User: The target is the Vibrio EscE/YscE/SsaE family type III secretion system needle protein co-chaperone.

Target sequence: MATITELEDRLKADNHGQYKHELEALLELHILALSTRLKQGCEPDIYQRSQVQLDACLASKRVISTLWQRYHKASEQLFTAKS

Starting antibody Fv, with heavy (HC) and light (LC) chains each numbered sequentially: VH: EVQLVQSGAEVKKPGSSVKVSCKASGYTSTKYYSHWVRQAPGQSLEWIGYISTDSGGADYNQKFKNRATLTVDNPTNTAYMELSSLRSEDTAFYYCVNTYSVLYYWGQGTLVTVSS VL: DIQLTQSPSTLSASVGDRVTITCRASESLSILFLNFFTWFQQKPGKAPKLLMYADGFLASGVPSRFSGSGSGTEFTLTISSLQPDDFATYYCQQLYSPFRSFGQGTKVEVK

Predicted structure:
Amino acid sequence: MATITELEDRLKADNHGQYKHELEALLELHILALSTRLKQGCEPDIYQRSQVQLDACLASKRVISTLWQRYHKASEQLFTAKS
Amino acid sequence: EVQLVQSGAEVKKPGSSVKVSCKASGYTSTKYYSHWVRQAPGQSLEWIGYISTDSGGADYNQKFKNRATLTVDNPTNTAYMELSSLRSEDTAFYYCVNTYSVLYYWGQGTLVTVSS
Amino acid sequence: DIQLTQSPSTLSASVGDRVTITCRASESLSILFLNFFTWFQQKPGKAPKLLMYADGFLASGVPSRFSGSGSGTEFTLTISSLQPDDFATYYCQQLYSPFRSFGQGTKVEVK
């Protein structure tokens, strides 16, 4: 497993969000595949492992977004609702 | 559907510059990354760099950092790659590659030939 | 710099054969269960196209005879029963670094 320090260093160097975007895209692929497997049904052992993996993907996506924003201070502008 | 159409083949002399265009159509989002990759005849793929269509920021393979310039014209949805100080080893097919989420869209390629 | 080495460089095969292509990285391309790795297919005279992510996620329109596996430093692409449309060159790419690199390619040609 790559170190957490290595992941943080790469997110810190990702000035334009390209790396963050690819991490999120890969996580979204896993989330979709796992959700589809769970919805269609599978063996009980596979179901339990798939649920754990899905939860981990969702958590990882949140952590990656938070770390990237922390390092870049260029937080996303809050969208102002306009009529 | 998404389509990337690149400008036509170019024949250039050593020391000159080339600017390849890549016009995108069929996108539902305006936020994506435009990568440039080249392939010399009979060789592997070599990544040049990317530009964010959102921020306009670009990052380059260190090999090309001093000679390559990536730009985007958002109103026309066109990306550009300019390579200066051309050498014979720059002869290659140049591809634009747009990435959005997990999707990869490749242009048809532009042959740039550098010969004296 | 992350180097990718494919094996074999050239593979002669017949329709119906099971084909396996390997890509080896100079350092791990994995963070947790995520593999920062993709496969591309390129036919003569055409641009490469995305085939799959290393975790076996096939791109749209890619037939199920294609599968992928691996983690860390070693990844494989398998074609369970080679079809005429599969004679092409296959490239691996790493996404672990902001500076992308590709394997040297594996050409699958008619025996």

Reply: All the structures and binding effects discussed here are predicted by computation, not measured.

User: What does LC S30T do?

Reply: This candidate ranks about level with the parent sequence, so it is not kept. Ser30 in CDR-L1 has no stable contact with the target, and the extra methyl group of threonine only grazes target Ala2. Elsewhere, HC Tyr33 loses its hydrogen bond to the backbone of target Gln18, at no evident cost.

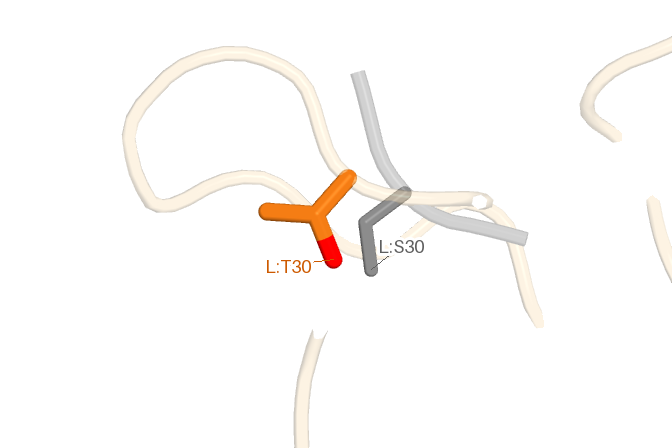
LC S30T, with no target residue near enough to draw; close-ups show old side chains in gray, new ones in orange and target residues in blue. Throughout, dashed lines are the polar contacts of just the one model drawn; some don't hold up in repeat predictions, and the text doesn't count them.

User: What about LC Y96K?

Reply: The score is essentially unchanged. Tyr96 in CDR-L3 hydrogen-bonds to target Glu6 and lies against both Glu6 and Arg10, with its backbone also bonding to Arg10. Lysine keeps that backbone bond and forms a salt bridge with Glu6, while HC Tyr104 gains a hydrogen bond to target Glu22. But lysine also puts a positive charge beside Arg10, so attraction and repulsion may cancel.

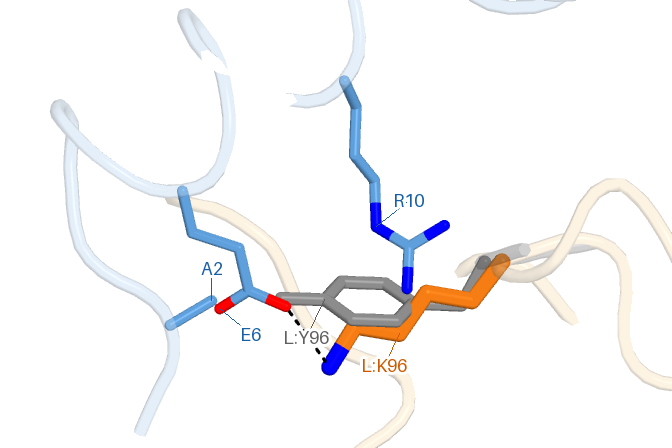
LC Y96K with target Ala2, Glu6 and Arg10.

User: How does HC G57H fare?

Reply: It ranks lower and is dropped. Gly57 in CDR-H2 only brushes target His16, whereas histidine rests against it and adds a hydrogen bond. However, HC His35 loses contact with target Gln18, and LC Asp55 loses its hydrogen bond to target His30. The new side chain may shift the antibody enough to cost more than it gains.

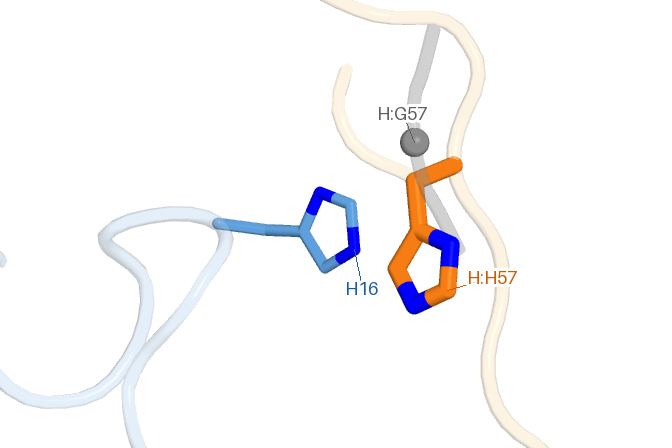
HC G57H with target His16.

User: And LC Y53G?

Reply: This is expected to be a weaker binder. Although Tyr53 is a framework residue, its ring covers Leu26 and Leu29 on a target helix. With glycine, the prediction finds no reliable placement for the antibody, so the new contacts cannot be described. Removing the cover from those hydrophobic side chains is a likely cause, and tyrosine stays.

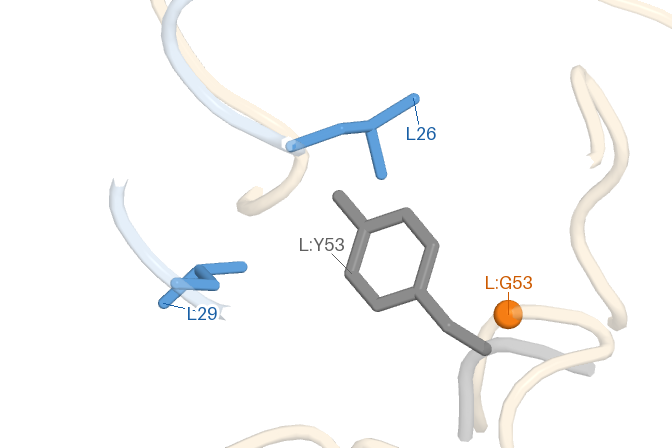
LC Y53G with target Leu26 and Leu29.

User: What happens with HC S34M + S55T?

Reply: The candidate ties with the parent sequence. Position 34 in CDR-H1 makes no lasting target contact as serine or methionine, and position 55 in CDR-H2 just skims target His16 as serine or threonine. New contacts appear between LC Ser28 and target Met1 and between LC Pro98 and target Arg10, without an apparent benefit.

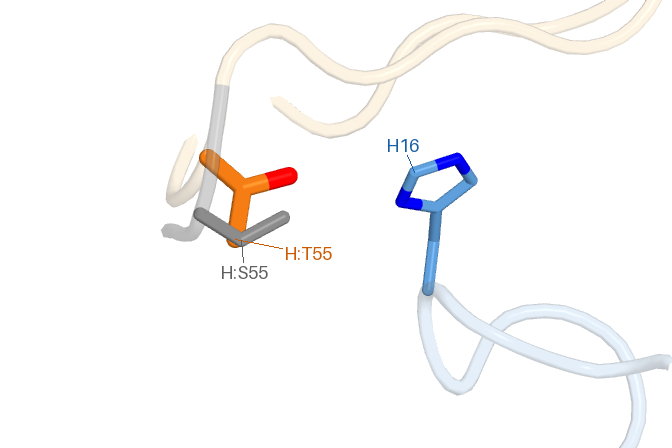
HC S55T with target His16.

User: What does HC Y50L + LC I31W give?

Reply: It ranks about the same, and neither mutation is kept. In CDR-H2, Tyr50 touches target His16 and Gln18, while leucine reaches only Gln18. In CDR-L1, tryptophan retains the contact of Ile31 with target Leu7 and extends to Ser60 and Ile64. HC Asp59 also picks up target Asn15 and His16, and LC Pro98 meets target Ala13. A gain could be masking a loss, but the pair does not separate them.

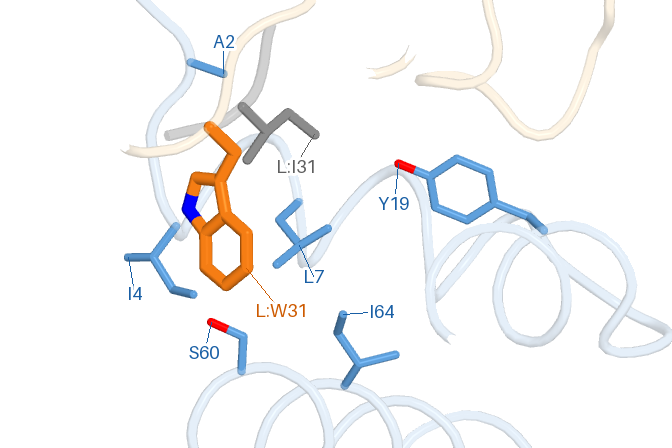
LC I31W with target Ala2, Ile4, Leu7, Tyr19, Ser60 and Ile64.

User: How about LC F57Y?

Reply: There is no real difference by the score. Phe57 in CDR-L2 sits against target Leu29, His30 and Ala33. Tyrosine adds a hydrogen bond to His30 but gives up Leu29, which looks like an even trade. HC Tyr104 and LC Leu95 also gain contacts with target Glu22, but the parent sequence stands.

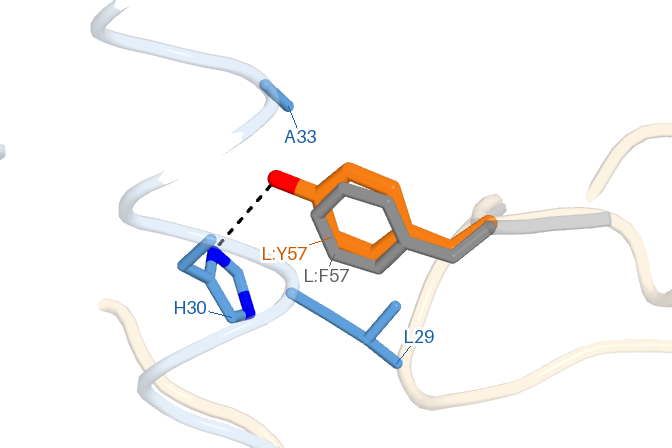
LC F57Y with target Leu29, His30 and Ala33.

User: What comes of HC S101G + LC F36L?

Reply: This candidate is superior by the score and becomes the parent sequence. In CDR-H3, the backbone of Ser101 hydrogen-bonds to target His21; glycine loses that bond and only grazes target Ala25. In CDR-L1, Phe36 touches target Leu23, while leucine touches both Leu23 and Tyr19. A branched side chain may fit that hydrophobic patch better, or glycine may let its loop relax. Neither mutation can take the credit alone.

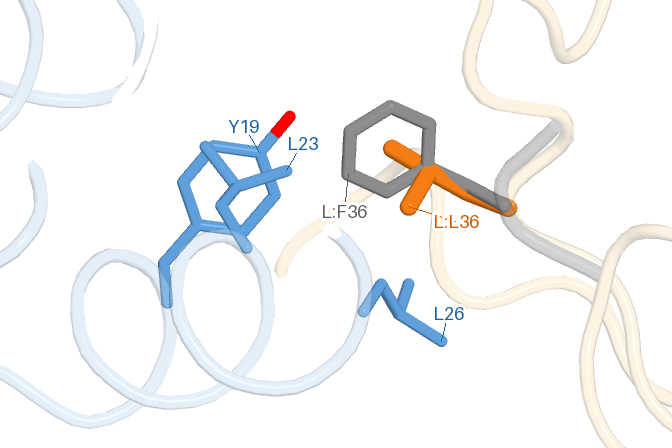
LC F36L with target Tyr19, Leu23 and Leu26.

User: And LC Y96H on that background?

Reply: It is expected to be a stronger binder and is carried forward. In the current parent sequence, Tyr96 contacts target Ala2 and Arg10 and hydrogen-bonds to Glu6. Histidine gives up Ala2 but hydrogen-bonds to both Glu6 and Arg10, with a backbone bond to Arg10 as well. Its ring can donate and accept hydrogen bonds while uncharged, which may suit these oppositely charged neighbors better than lysine does.

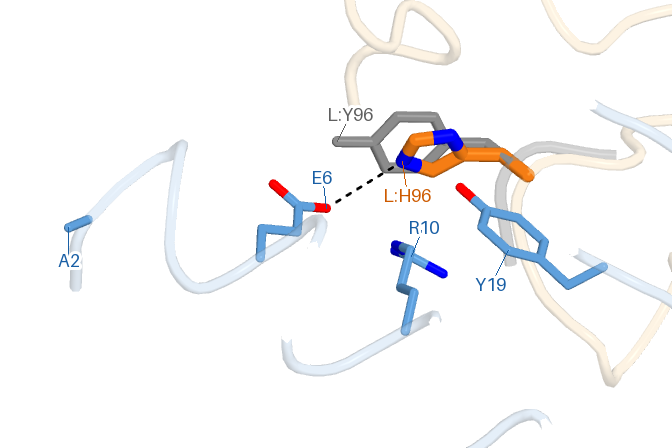
LC Y96H with target Ala2, Glu6, Arg10 and Tyr19.

User: What is the effect of HC Y33N + LC F57L?

Reply: The candidate ranks far lower and is discarded. Tyr33 in CDR-H1 hydrogen-bonds to the backbone of target His16, Gly17 and Gln18 and to His21, and leans on Gln18 and His21. The shorter asparagine hardly reaches the last two. Meanwhile LC Phe57 spans target Leu26, Leu29, His30 and Ala33, of which leucine retains only Leu29. Both ring losses plausibly hurt, though their shares are unknown.

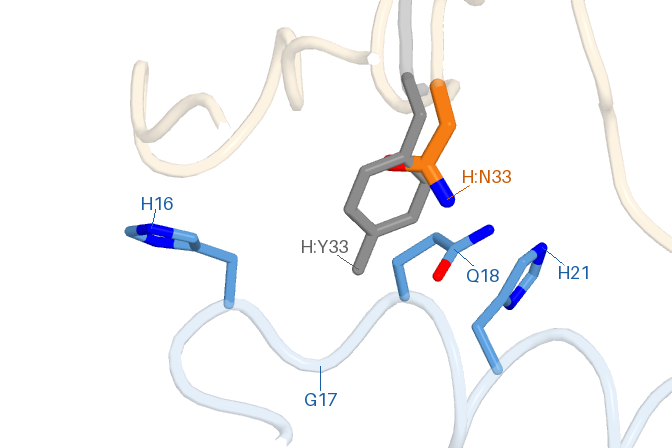
HC Y33N with target His16, Gly17, Gln18 and His21.

User: What does HC D54E do?

Reply: It leaves the ranking about where it is. Neither aspartate nor glutamate at this CDR-H2 position holds a contact with the target, so lengthening the acidic side chain seems to give it nothing new to pair with.

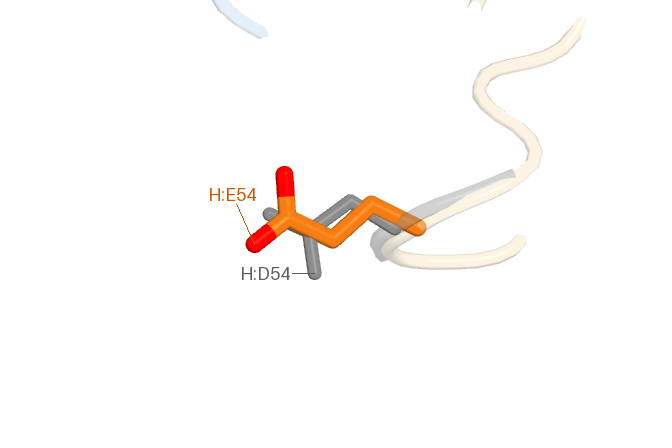
HC D54E, with no target residue close enough to show.

User: And HC K31D?

Reply: The two sequences are comparable by the score. The mutation reverses a charge in CDR-H1, but neither residue engages the target consistently, which probably explains the indifference.

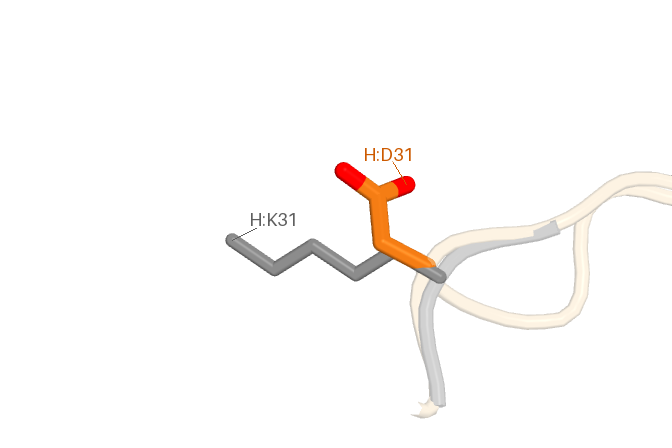
HC K31D, with no target residue within drawing range.

User: How does HC V102F compare?

Reply: It is on a par with the parent sequence, so valine remains. Val102 in CDR-H3 rests on target Ala25 and Leu29, and phenylalanine meets the same residues. The site appears to tolerate extra bulk without rewarding it.

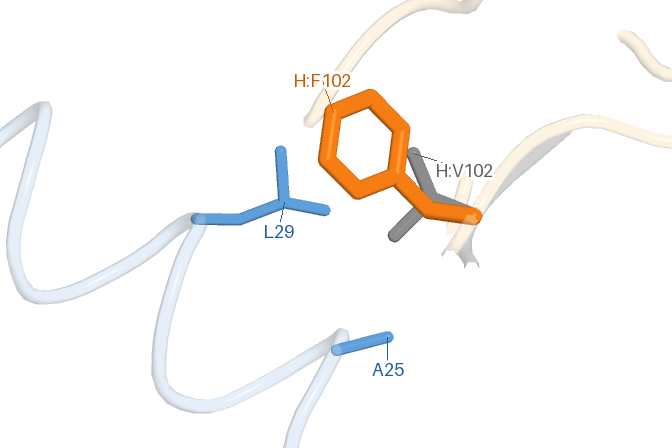
HC V102F with target Ala25 and Leu29.

User: What about HC V102P?

Reply: This candidate ranks higher and becomes the parent sequence. Proline keeps the contact with target Leu29 and lets go of Ala25. Elsewhere, LC Tyr53 gains a hydrogen bond to target Glu22, and LC Ala54 and Asp55 close in on target Leu26, although HC Tyr33 loses its bond to the Gln18 backbone. Since phenylalanine brings no gain, the benefit may come from proline constraining the loop and helping the light chain settle against the helix.

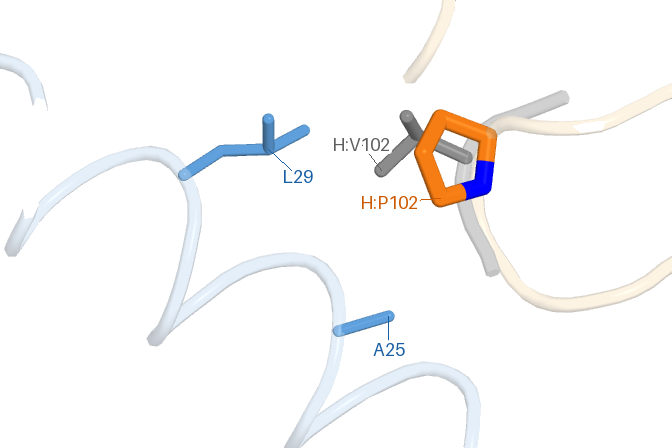
HC V102P with target Ala25 and Leu29.

User: What happens with LC H96E?

Reply: It is inferior by the score, so histidine stays. His96 now hydrogen-bonds to target Glu6, Arg10 and Tyr19. Glutamate keeps the bonds to Tyr19 and, through its backbone, to Arg10, adds a salt bridge with Arg10 and touches Met1, but it loses Glu6. LC Ile31 also parts from Glu6 and LC Asp55 from target Leu26, while HC Tyr33 gains contact with target Gly17. Like lysine, glutamate complements just one member of the charged pair, which may be why histidine is favored.

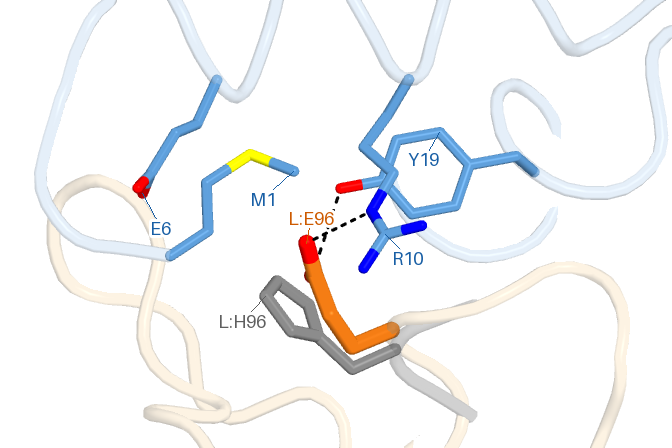
LC H96E with target Met1, Glu6, Arg10 and Tyr19.

User: And HC D54N?

Reply: The ranking hardly moves. Asparagine removes the negative charge but, like aspartate, has no persistent target contact. Together with the glutamate result, this suggests that position 54 contributes little to the interface.

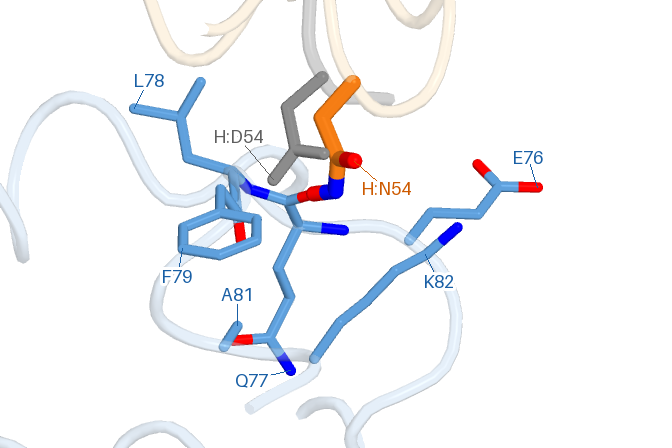
HC D54N with target Glu76, Gln77, Leu78, Phe79, Ala81 and Lys82.

User: What does HC A58L + LC L32F give?

Reply: This is expected to be a much weaker binder and is not kept. HC position 58 in CDR-H2 only brushes target His16 either way. In CDR-L1, Leu32 contacts target Leu7, and phenylalanine adds Ile4 and Ser60. HC Tyr100 gains target Ala25 and Glu28, and HC Pro102 gains Leu26. Against that, LC Ile31 loses target Glu6, LC Tyr53 its bond to Glu22, and LC Ala54 its contact with Leu26. The added bulk may displace the light chain, but the contacts do not clearly explain so large a drop or show which mutation causes it.

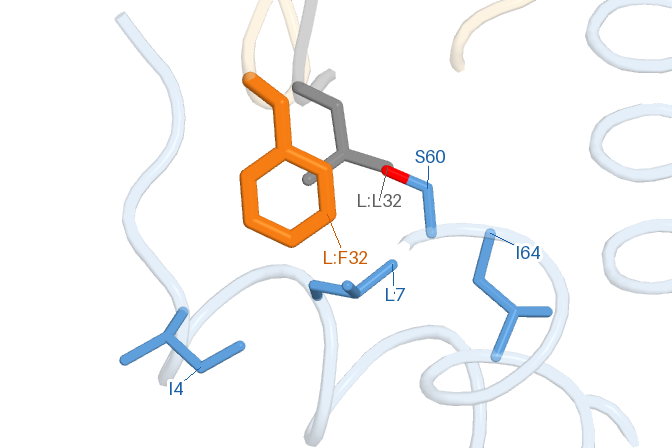
LC L32F with target Ile4, Leu7, Ser60 and Ile64.

User: Which design is best overall, and what does this target want from a binder?

Reply: The best carries HC S101G + V102P and LC F36L + Y96H. It ranks far higher than the starting antibody, and its predicted interface is moderately confident.

Its sequence is: VH: EVQLVQSGAEVKKPGSSVKVSCKASGYTSTKYYSHWVRQAPGQSLEWIGYISTDSGGADYNQKFKNRATLTVDNPTNTAYMELSSLRSEDTAFYYCVNTYGPLYYWGQGTLVTVSS VL: DIQLTQSPSTLSASVGDRVTITCRASESLSILFLNLFTWFQQKPGKAPKLLMYADGFLASGVPSRFSGSGSGTEFTLTISSLQPDDFATYYCQQLHSPFRSFGQGTKVEVK

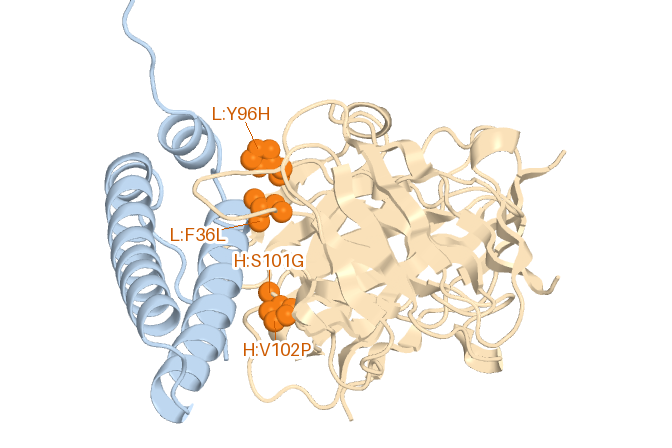
The final complex, with the target in pale blue, the binder in pale orange and side chains that differ from the start as orange spheres.

The predictions favor broad hydrophobic coverage of the target helices, mostly by the light chain. LC Ile31 and Leu32 meet target Leu7, LC Phe33 and Leu34 meet Leu27, and LC Leu36 meets Tyr19 and Leu23. Aromatic rings at LC 53 and 57 cover target Leu26 and Leu29, with tyrosine a tolerated alternative to phenylalanine at 57. In CDR-H3, proline is preferred at HC 102, beside a glycine whose benefit is seen only together with LC Leu36.

Around that core, the predictions favor polar side chains matched to their neighbors. Histidine at LC 96 links target Glu6, Arg10 and Tyr19, and HC Tyr33 reaches the Gly17 backbone, Gln18 and His21. Salt bridges from LC Glu27 to target Arg10 and from LC Arg100 to target Glu22, and a hydrogen bond from LC Asp55 to target His30, are also modelled, though no candidate tests them directly.

The predictions argue against stripping the ring from LC 53, shrinking HC 33 and LC 57 together, placing glutamate at LC 96 or histidine at HC 57, and enlarging HC 58 and LC 32 together. Mutations with little or no target contact, as at LC 30 and HC 31, 34, 54 and 55, offer no clear gain, and an added contact is no guarantee of a higher rank.